# Mutating a nanobody against a Shinella phage tail assembly protein

The target was a phage tail assembly protein from Shinella, possibly a single domain of it: MTTISLSKPISNGAKTVSSLTWRTIKLGDYPVILTACSSLAQGQLGAFSEDLLNLLAHFSGLPRSAVDEIDEVDGQPVLDSLADHLAAHMAKLKN

The starting nanobody, numbered sequentially rather than by an antibody scheme, was: DVQLVESGGGLVQPGGSLRLSCAASESSSRPHTMAWYRQGPGEQRELVAVITSDGGTAYADSVKGRFTISRDNAKNMVYLLMSNLRPEDTAVYYCNRFLFGPWGQGTQVTVSS

Folding the sequences together gives this model.
Amino acid sequence: MTTISLSKPISNGAKTVSSLTWRTIKLGDYPVILTACSSLAQGQLGAFSEDLLNLLAHFSGLPRSAVDEIDEVDGQPVLDSLADHLAAHMAKLKN
Amino acid sequence: DVQLVESGGGLVQPGGSLRLSCAASESSSRPHTMAWYRQGPGEQRELVAVITSDGGTAYADSVKGRFTISRDNAKNMVYLLMSNLRPEDTAVYYCNRFLFGPWGQGTQVTVSS
Repeated sequence: MTTISLSKPISNGAKTVSSLTWRTIKLGDYPVILTACSSLAQGQLGAFSEDLLNLLAHFSGLPRSAVDEIDEVDGQPVLDSLADHLAAHMAKLKN
Repeated sequence: DVQLVESGGGLVQPGGSLRLSCAASESSSRPHTMAWYRQGPGEQRELVAVITSDGGTAYADSVKGRFTISRDNAKNMVYLLMSNLRPEDTAVYYCNRFLFGPWGQGTQVTVSS
């Protein structure tokens, strides 16, 4: 399981969340992954596009309301951690 | 604060080879997952290849067996070796962080038909 610590913890309801752990990738996850990859490739860039935030919520298991609270200081580290998680899965599928 | 500089593009004949380079201006204490993308004339930008921090790779079906992504973490370099080039490989090639990052200017690859 890949986990990334947050420099600035967030709230999920009454719970404090100080780290994100990415779910195992399953066959049913491919549509949301492909949607996010397509948006990014088409230059729909911004630090946190709607498709990217949905991807973060999907793989963290957090509601969008909690993901929306992630501080900008944690933005790039969180994205890098998720990218590593997805890419490792893609690399295992080759050959 | 991260600048990505692609180079190594050019004009080649079908069946030829080129090696593209990607230099990152910012040095990090750990490498990140990197990717090559390309955008052909009138086309959407598409993912070509991905390389993980420890060297795992994945490729688009259209380039499997012809392109090889590699990296040199000590130099903060990522490479794309393109072999057996075809006219449909004509595009501007970009390197970037996988999933997110600002786009550089890219490097033009033209395969004359």

All structures and binding outcomes described here were computed, not measured.

## L99Y

Let's begin in the binder's CDR3, where Leu99 lay against the target's Leu40, Leu82 and Ala83. With tyrosine there, predicted binding was weaker, and the complex could not be modelled reliably. A large ring with a polar tip probably suited this greasy patch poorly. The starting design remained the baseline, our running best.

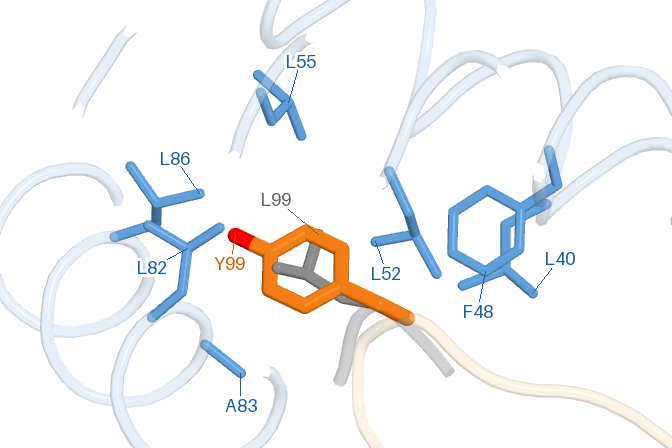
L99Y near the target's Leu40, Leu82 and Ala83, with the old side chain gray, the new one orange and target residues blue. Throughout, dashed lines are the polar contacts of just the one model drawn; the discussion ignores those that don't recur across predictions.

## T57M+A58W

In CDR2, Thr57 grazed the target's Ala91 and Lys94, while Ala58 touched its Met90. Changed to methionine and tryptophan, they put the design far ahead in the prediction, and it became the baseline.

Met57 only brushed Ala91, and Trp58 rested on Met90. Elsewhere, the binder's Arg30 gained a salt bridge to the target's Asp84, and its Leu47 reached the target's Cys37. The big indole plausibly buried more nonpolar surface, but this design could not separate the two mutations.

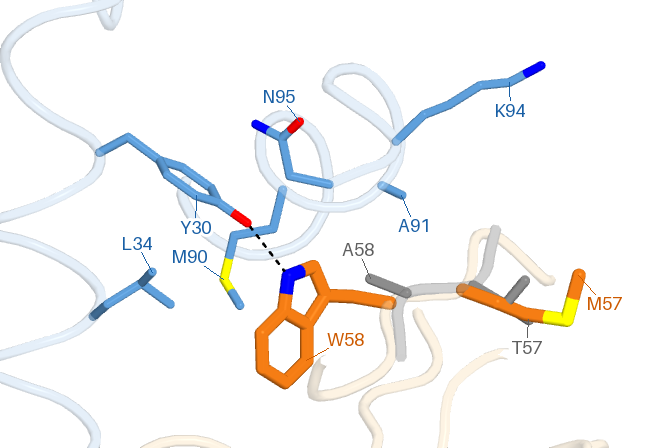
T57M+A58W beside the target's Leu34, Met90, Ala91 and Lys94.

## M57A

Next, the binder's Met57, with its faint touch on the target's Ala91, was trimmed to alanine. This design was predicted to bind better and was carried forward. Ala57 skimmed Ala91 and Lys94, and the backbone of the binder's Phe100 gained a hydrogen bond to the target's Gln76. The long, flexible methionine had apparently offered little in return for its bulk.

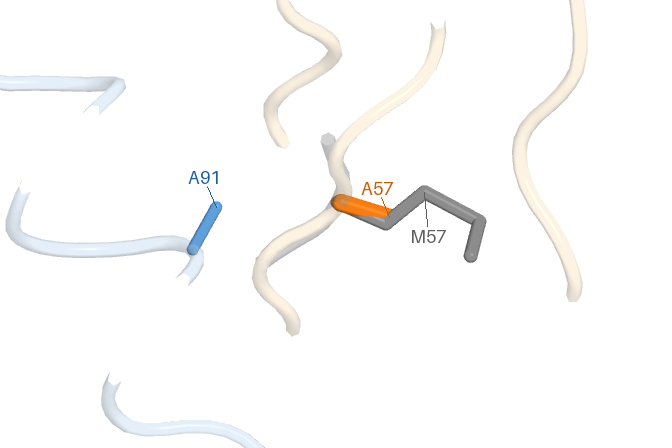
M57A next to the target's Ala91.

## F98T+L99I

Back in CDR3, Phe98 covered the target's Cys37, Ala83, Ala87 and Met90, and Leu99 now met Leu40, Leu82, Ala83 and Leu86. Threonine and isoleucine in their places made predicted binding far weaker. No dependable binding geometry emerged. Losing the ring may have left a hydrophobic gap, though either mutation could have contributed.

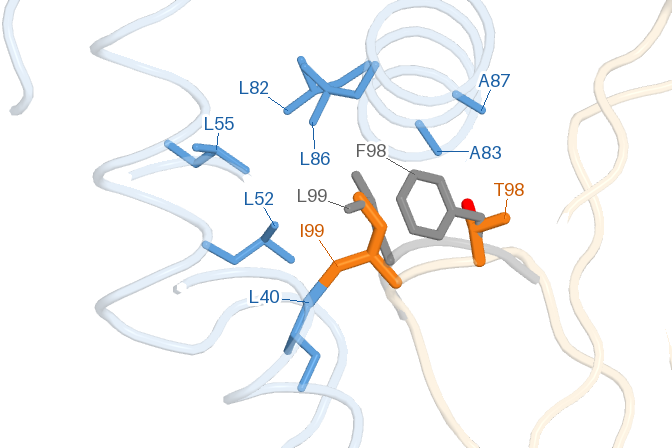
F98T+L99I among the target's Leu40, Leu82, Ala83, Leu86 and Ala87.

## T52I+W58S

In the baseline's CDR2, Thr52 touched the target's Ala87, and Trp58 spanned its Leu34 and Met90. The isoleucine and serine design came out far behind in the prediction. Ile52 added contact with Ala88, but Ser58 lost Leu34 and only skimmed Met90, Ala91 and Lys94. Lost aromatic coverage was a likely cost, although the mutations were not separated.

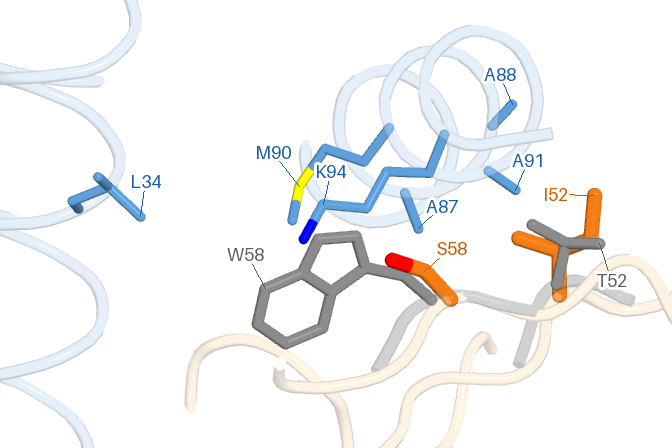
T52I+W58S facing the target's Leu34, Ala87, Ala88 and Met90.

## T33N+F98M

Thr33, in CDR1, hydrogen bonded to the target's Asp84 through both backbone and side chain, and touched Ala87. It became asparagine, while the binder's Phe98, lying between the target's Cys37 and Met90, became methionine. This pair was expected to reduce affinity sharply.

Asn33 still bonded to Asp84, but no longer through its backbone. Met98 kept the ring's partners and added Leu86, so touching more residues was no guarantee. The lost bond or the loss of a rigid ring might have been responsible.

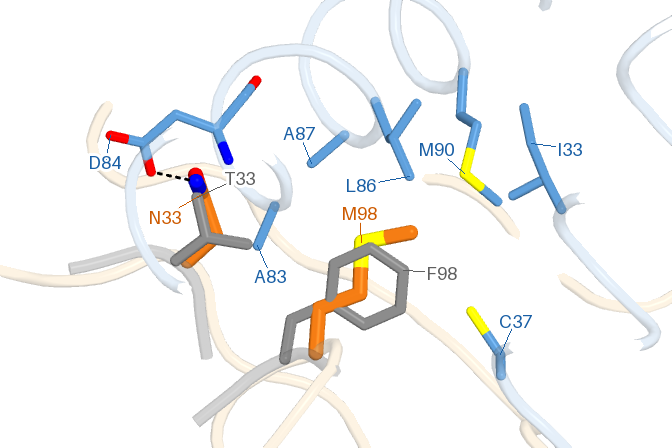
T33N+F98M with the target's Cys37, Asp84, Leu86, Ala87 and Met90.

## R30N

What about the salt bridge from CDR1's Arg30 to the target's Asp84? With asparagine at position 30, predicted binding was essentially unchanged, and the baseline stayed. Asn30 made no lasting contact with the target. The bridge seemed dispensable, as charge pairs often are when water competes for them.

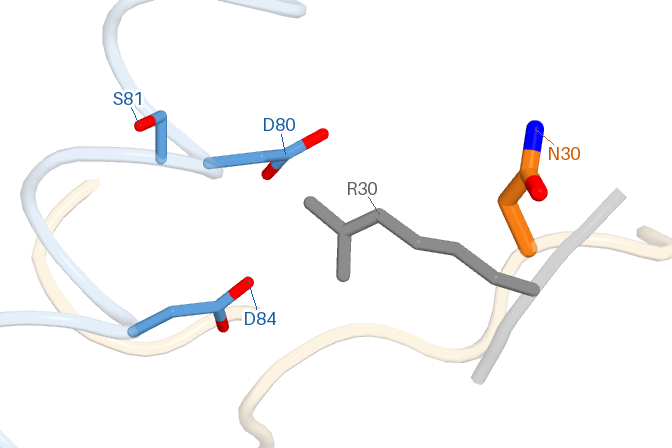
R30N near the target's Asp80, Ser81 and Asp84.

## T52V+W58V

Here valine replaced both the binder's Thr52, on the target's Ala87, and its Trp58, on Leu34 and Met90. The design was predicted to bind much worse. Val52 kept Ala87, while Val58 touched Met90 and Ala91 but missed Leu34. Being hydrophobic was perhaps not enough at position 58, though removing the Thr52 hydroxyl could also have mattered.

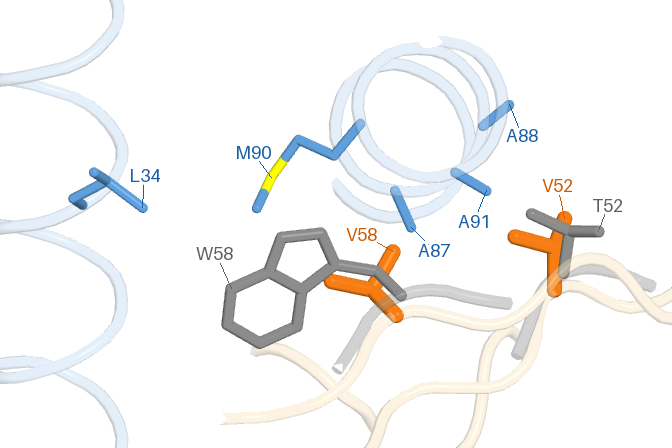
T52V+W58V opposite the target's Leu34, Ala87, Met90 and Ala91.

## A57D

The binder's Ala57, just within reach of the target's Ala91 and Lys94, became aspartate. The prediction came out level, so alanine stayed. Asp57 did form a salt bridge with Lys94, but the cost of stripping water from both charges may have cancelled the gain.

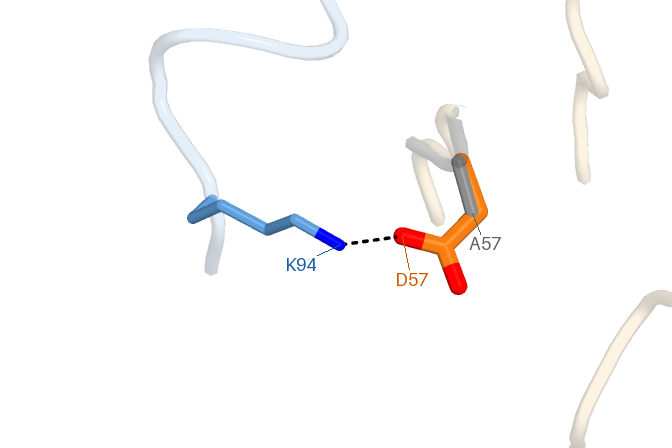
A57D beside the target's Lys94.

## V50P

Val50, in CDR2, lightly touched the target's Ala87 and Met90. Proline there left expected affinity about the same and was not adopted. Pro50 retained only a glancing contact with Met90, suggesting that valine had contributed little.

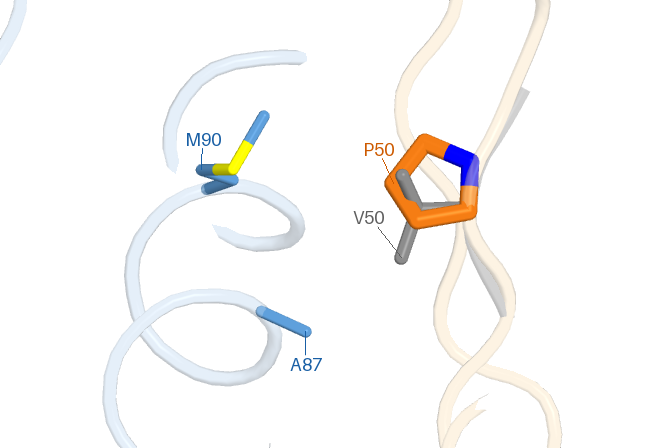
V50P near the target's Ala87 and Met90.

## W58H+F98W

The binder's Trp58 and Phe98 shared the target's Met90, with the first also reaching Leu34 and the second Cys37, Ala83 and Ala87. They became histidine and tryptophan. Predicted binding was much weaker, and the binder's placement became uncertain. Both positions were still aromatic, so ring size or polarity probably mattered at one or both.

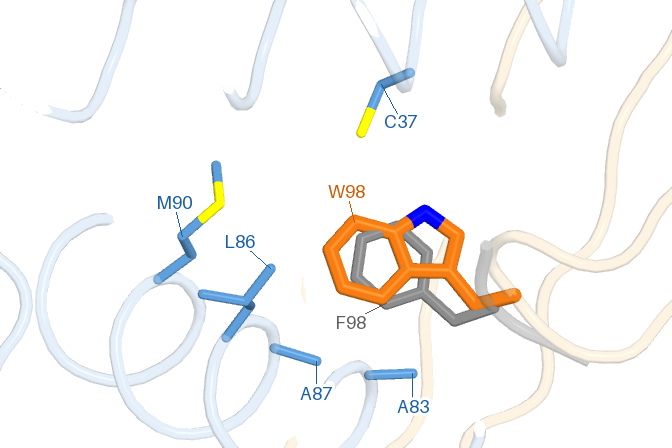
F98W among the target's Cys37, Ala83, Ala87 and Met90.

## A57W

Now tryptophan replaced the binder's Ala57, which had only skirted the target's Ala91 and Lys94. This design came out behind in the prediction. Trp57 leaned on Lys94, but contacts from the binder's Leu47 to the target's Cys37 and from its Leu99 to the target's Leu82 disappeared. As with methionine, bulk here seemed unhelpful, perhaps because it disturbed the fit elsewhere.

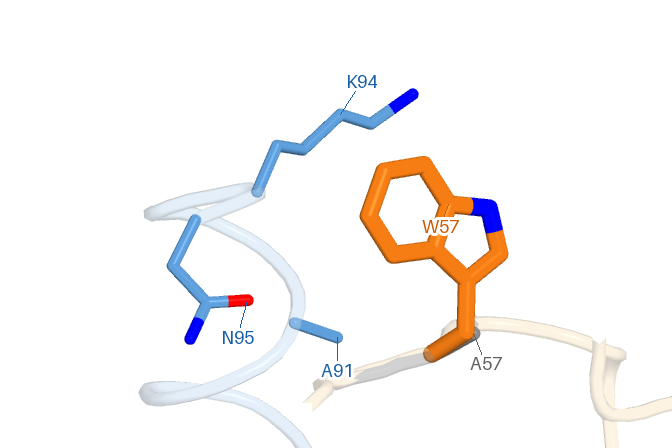
A57W by the target's Ala91, Lys94 and Asn95.

## W58D+F98Y

Again we take the binder's Trp58, on the target's Leu34 and Met90, and Phe98, on the patch around Cys37 and Ala87. Aspartate and tyrosine at these positions were expected to reduce affinity greatly. No trustworthy complex was obtained. A charge and a hydroxyl were both plausibly unwelcome against nonpolar surface, but their effects could not be told apart.

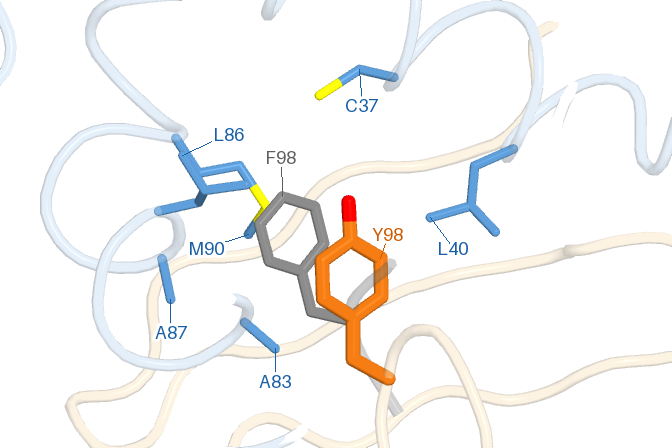
F98Y near the target's Cys37, Leu40, Ala87 and Met90.

## A57T+L99I

The binder's Ala57, grazing the target's Ala91 and Lys94, returned to threonine. Its Leu99, nestled among the target's Leu40, Leu82, Ala83 and Leu86, became isoleucine. The design was predicted to bind worse.

Thr57 brushed Ala91, and Ile99 held only Ala83. Isoleucine branches closer to the backbone and may not have reached the target's leucines, although threonine could have shared the cost.

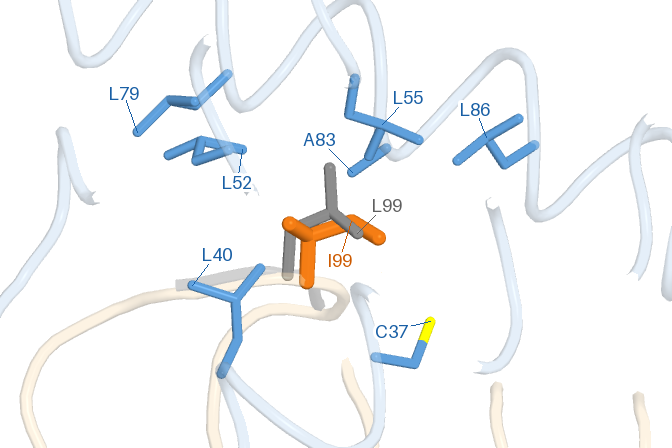
L99I surrounded by the target's Leu40, Leu79, Ala83 and Leu86.

## V50L

Leucine lengthened the binder's Val50, which had scarcely reached the target's Ala87 and Met90. Predicted binding held steady, and valine was kept. Leu50 sat more firmly against both residues, so closer contact at this position apparently counted for little.

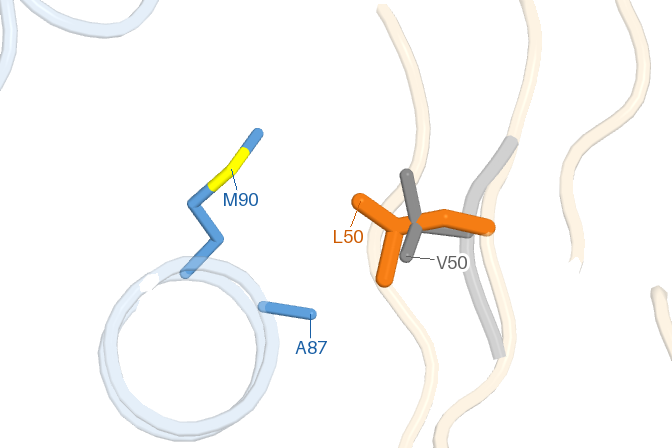
V50L facing the target's Ala87 and Met90.

## W58K

This time the binder's Trp58, across the target's Leu34 and Met90, was changed alone, to lysine. The design fell far behind in the prediction. The binder shifted, and Lys58 instead touched the target's Ala88 and hydrogen bonded to its backbone.

This design isolated position 58. Together with the serine, valine, histidine and aspartate designs, it suggested that a broad nonpolar ring helped hold the binder in place.

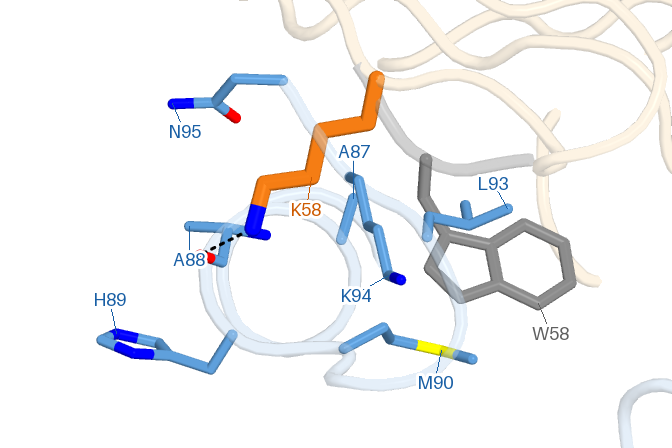
W58K near the target's Ala88, Met90 and Lys94.

## F100S

Phe100, in CDR3, lay along the target's loop residues Leu45, Gly46 and Ala47, with its backbone hydrogen bonded to Gln76. Serine there was expected to enhance affinity, and this design became the baseline.

Ser100 hydrogen bonded to Gln76, and the binder's Gly101 formed a backbone-to-backbone hydrogen bond with the target's Leu45. The binder's Tyr37 also reached that leucine, and its Leu99 reached the target's Leu79. Removing the ring probably let CDR3 settle closer to the target's loop.

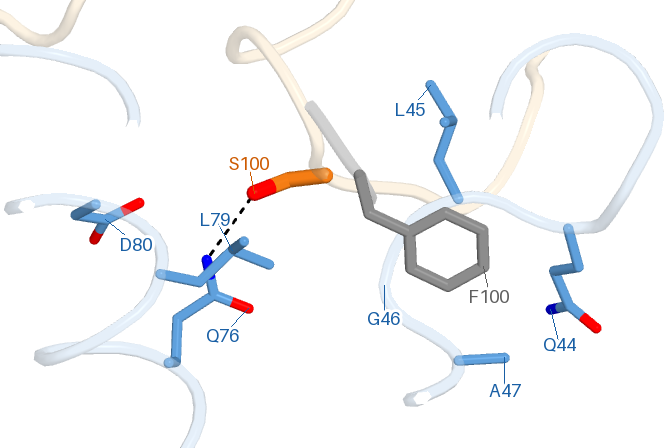
F100S between the target's Leu45, Gly46, Ala47 and Gln76.

## S53G

Ser53, in CDR2, had no persistent contact with the target. Changing it to glycine made no real difference to predicted binding, and serine stayed. Gly53 made no lasting contact either, which fitted the outcome, although the binder's Thr33 regained a backbone hydrogen bond to the target's Asp84.

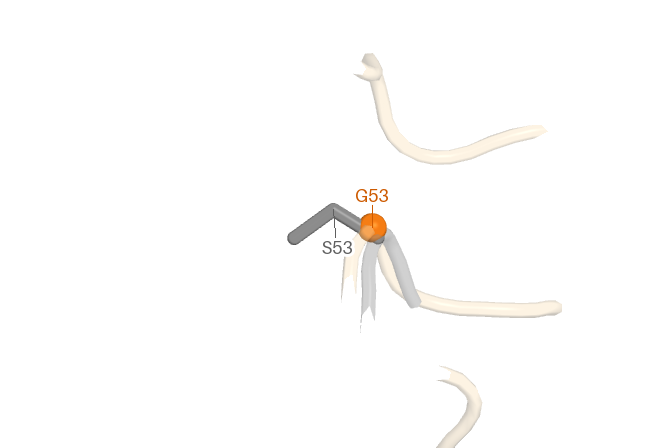
S53G, with no target residue close enough to be drawn.

## What this target wants

The best design carried T57A+A58W+F100S and was predicted to bind far better than the start, with a confidently modelled interface. Its sequence was: DVQLVESGGGLVQPGGSLRLSCAASESSSRPHTMAWYRQGPGEQRELVAVITSDGGAWYADSVKGRFTISRDNAKNMVYLLMSNLRPEDTAVYYCNRFLSGPWGQGTQVTVSS

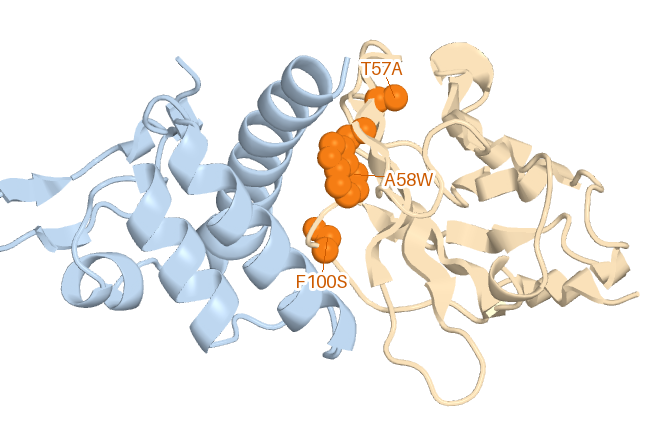
The final complex, with the target pale blue, the binder pale orange and side chains that differ from the start as orange spheres.

So what did the predictions favor? Above all, they favored well-fitted hydrophobic side chains against the target's helices. The clearest case was the binder's Trp58, over the target's Leu34 and Met90. Alongside it were Phe98, between the target's Cys37 and Ala87, and Leu99, against its Leu79, Leu82 and Ala83, though Phe98 was never changed alone.

Around that core, they favored small residues: alanine at binder position 57, and serine at 100, where it could bond to the target's Gln76. The modelled interface also retained the binder's Thr33 hydrogen bond to the target's Asp84 and its Arg97 salt bridge to the target's Asp80, neither tested in isolation. Binder positions 30, 50 and 53 tolerated the changes tried.

The predictions argued against bulk at 57 and 100, tyrosine at 99, and giving up the tryptophan at 58. They also gave little reason to chase salt bridges from positions 30 or 57 in place of a snug nonpolar fit.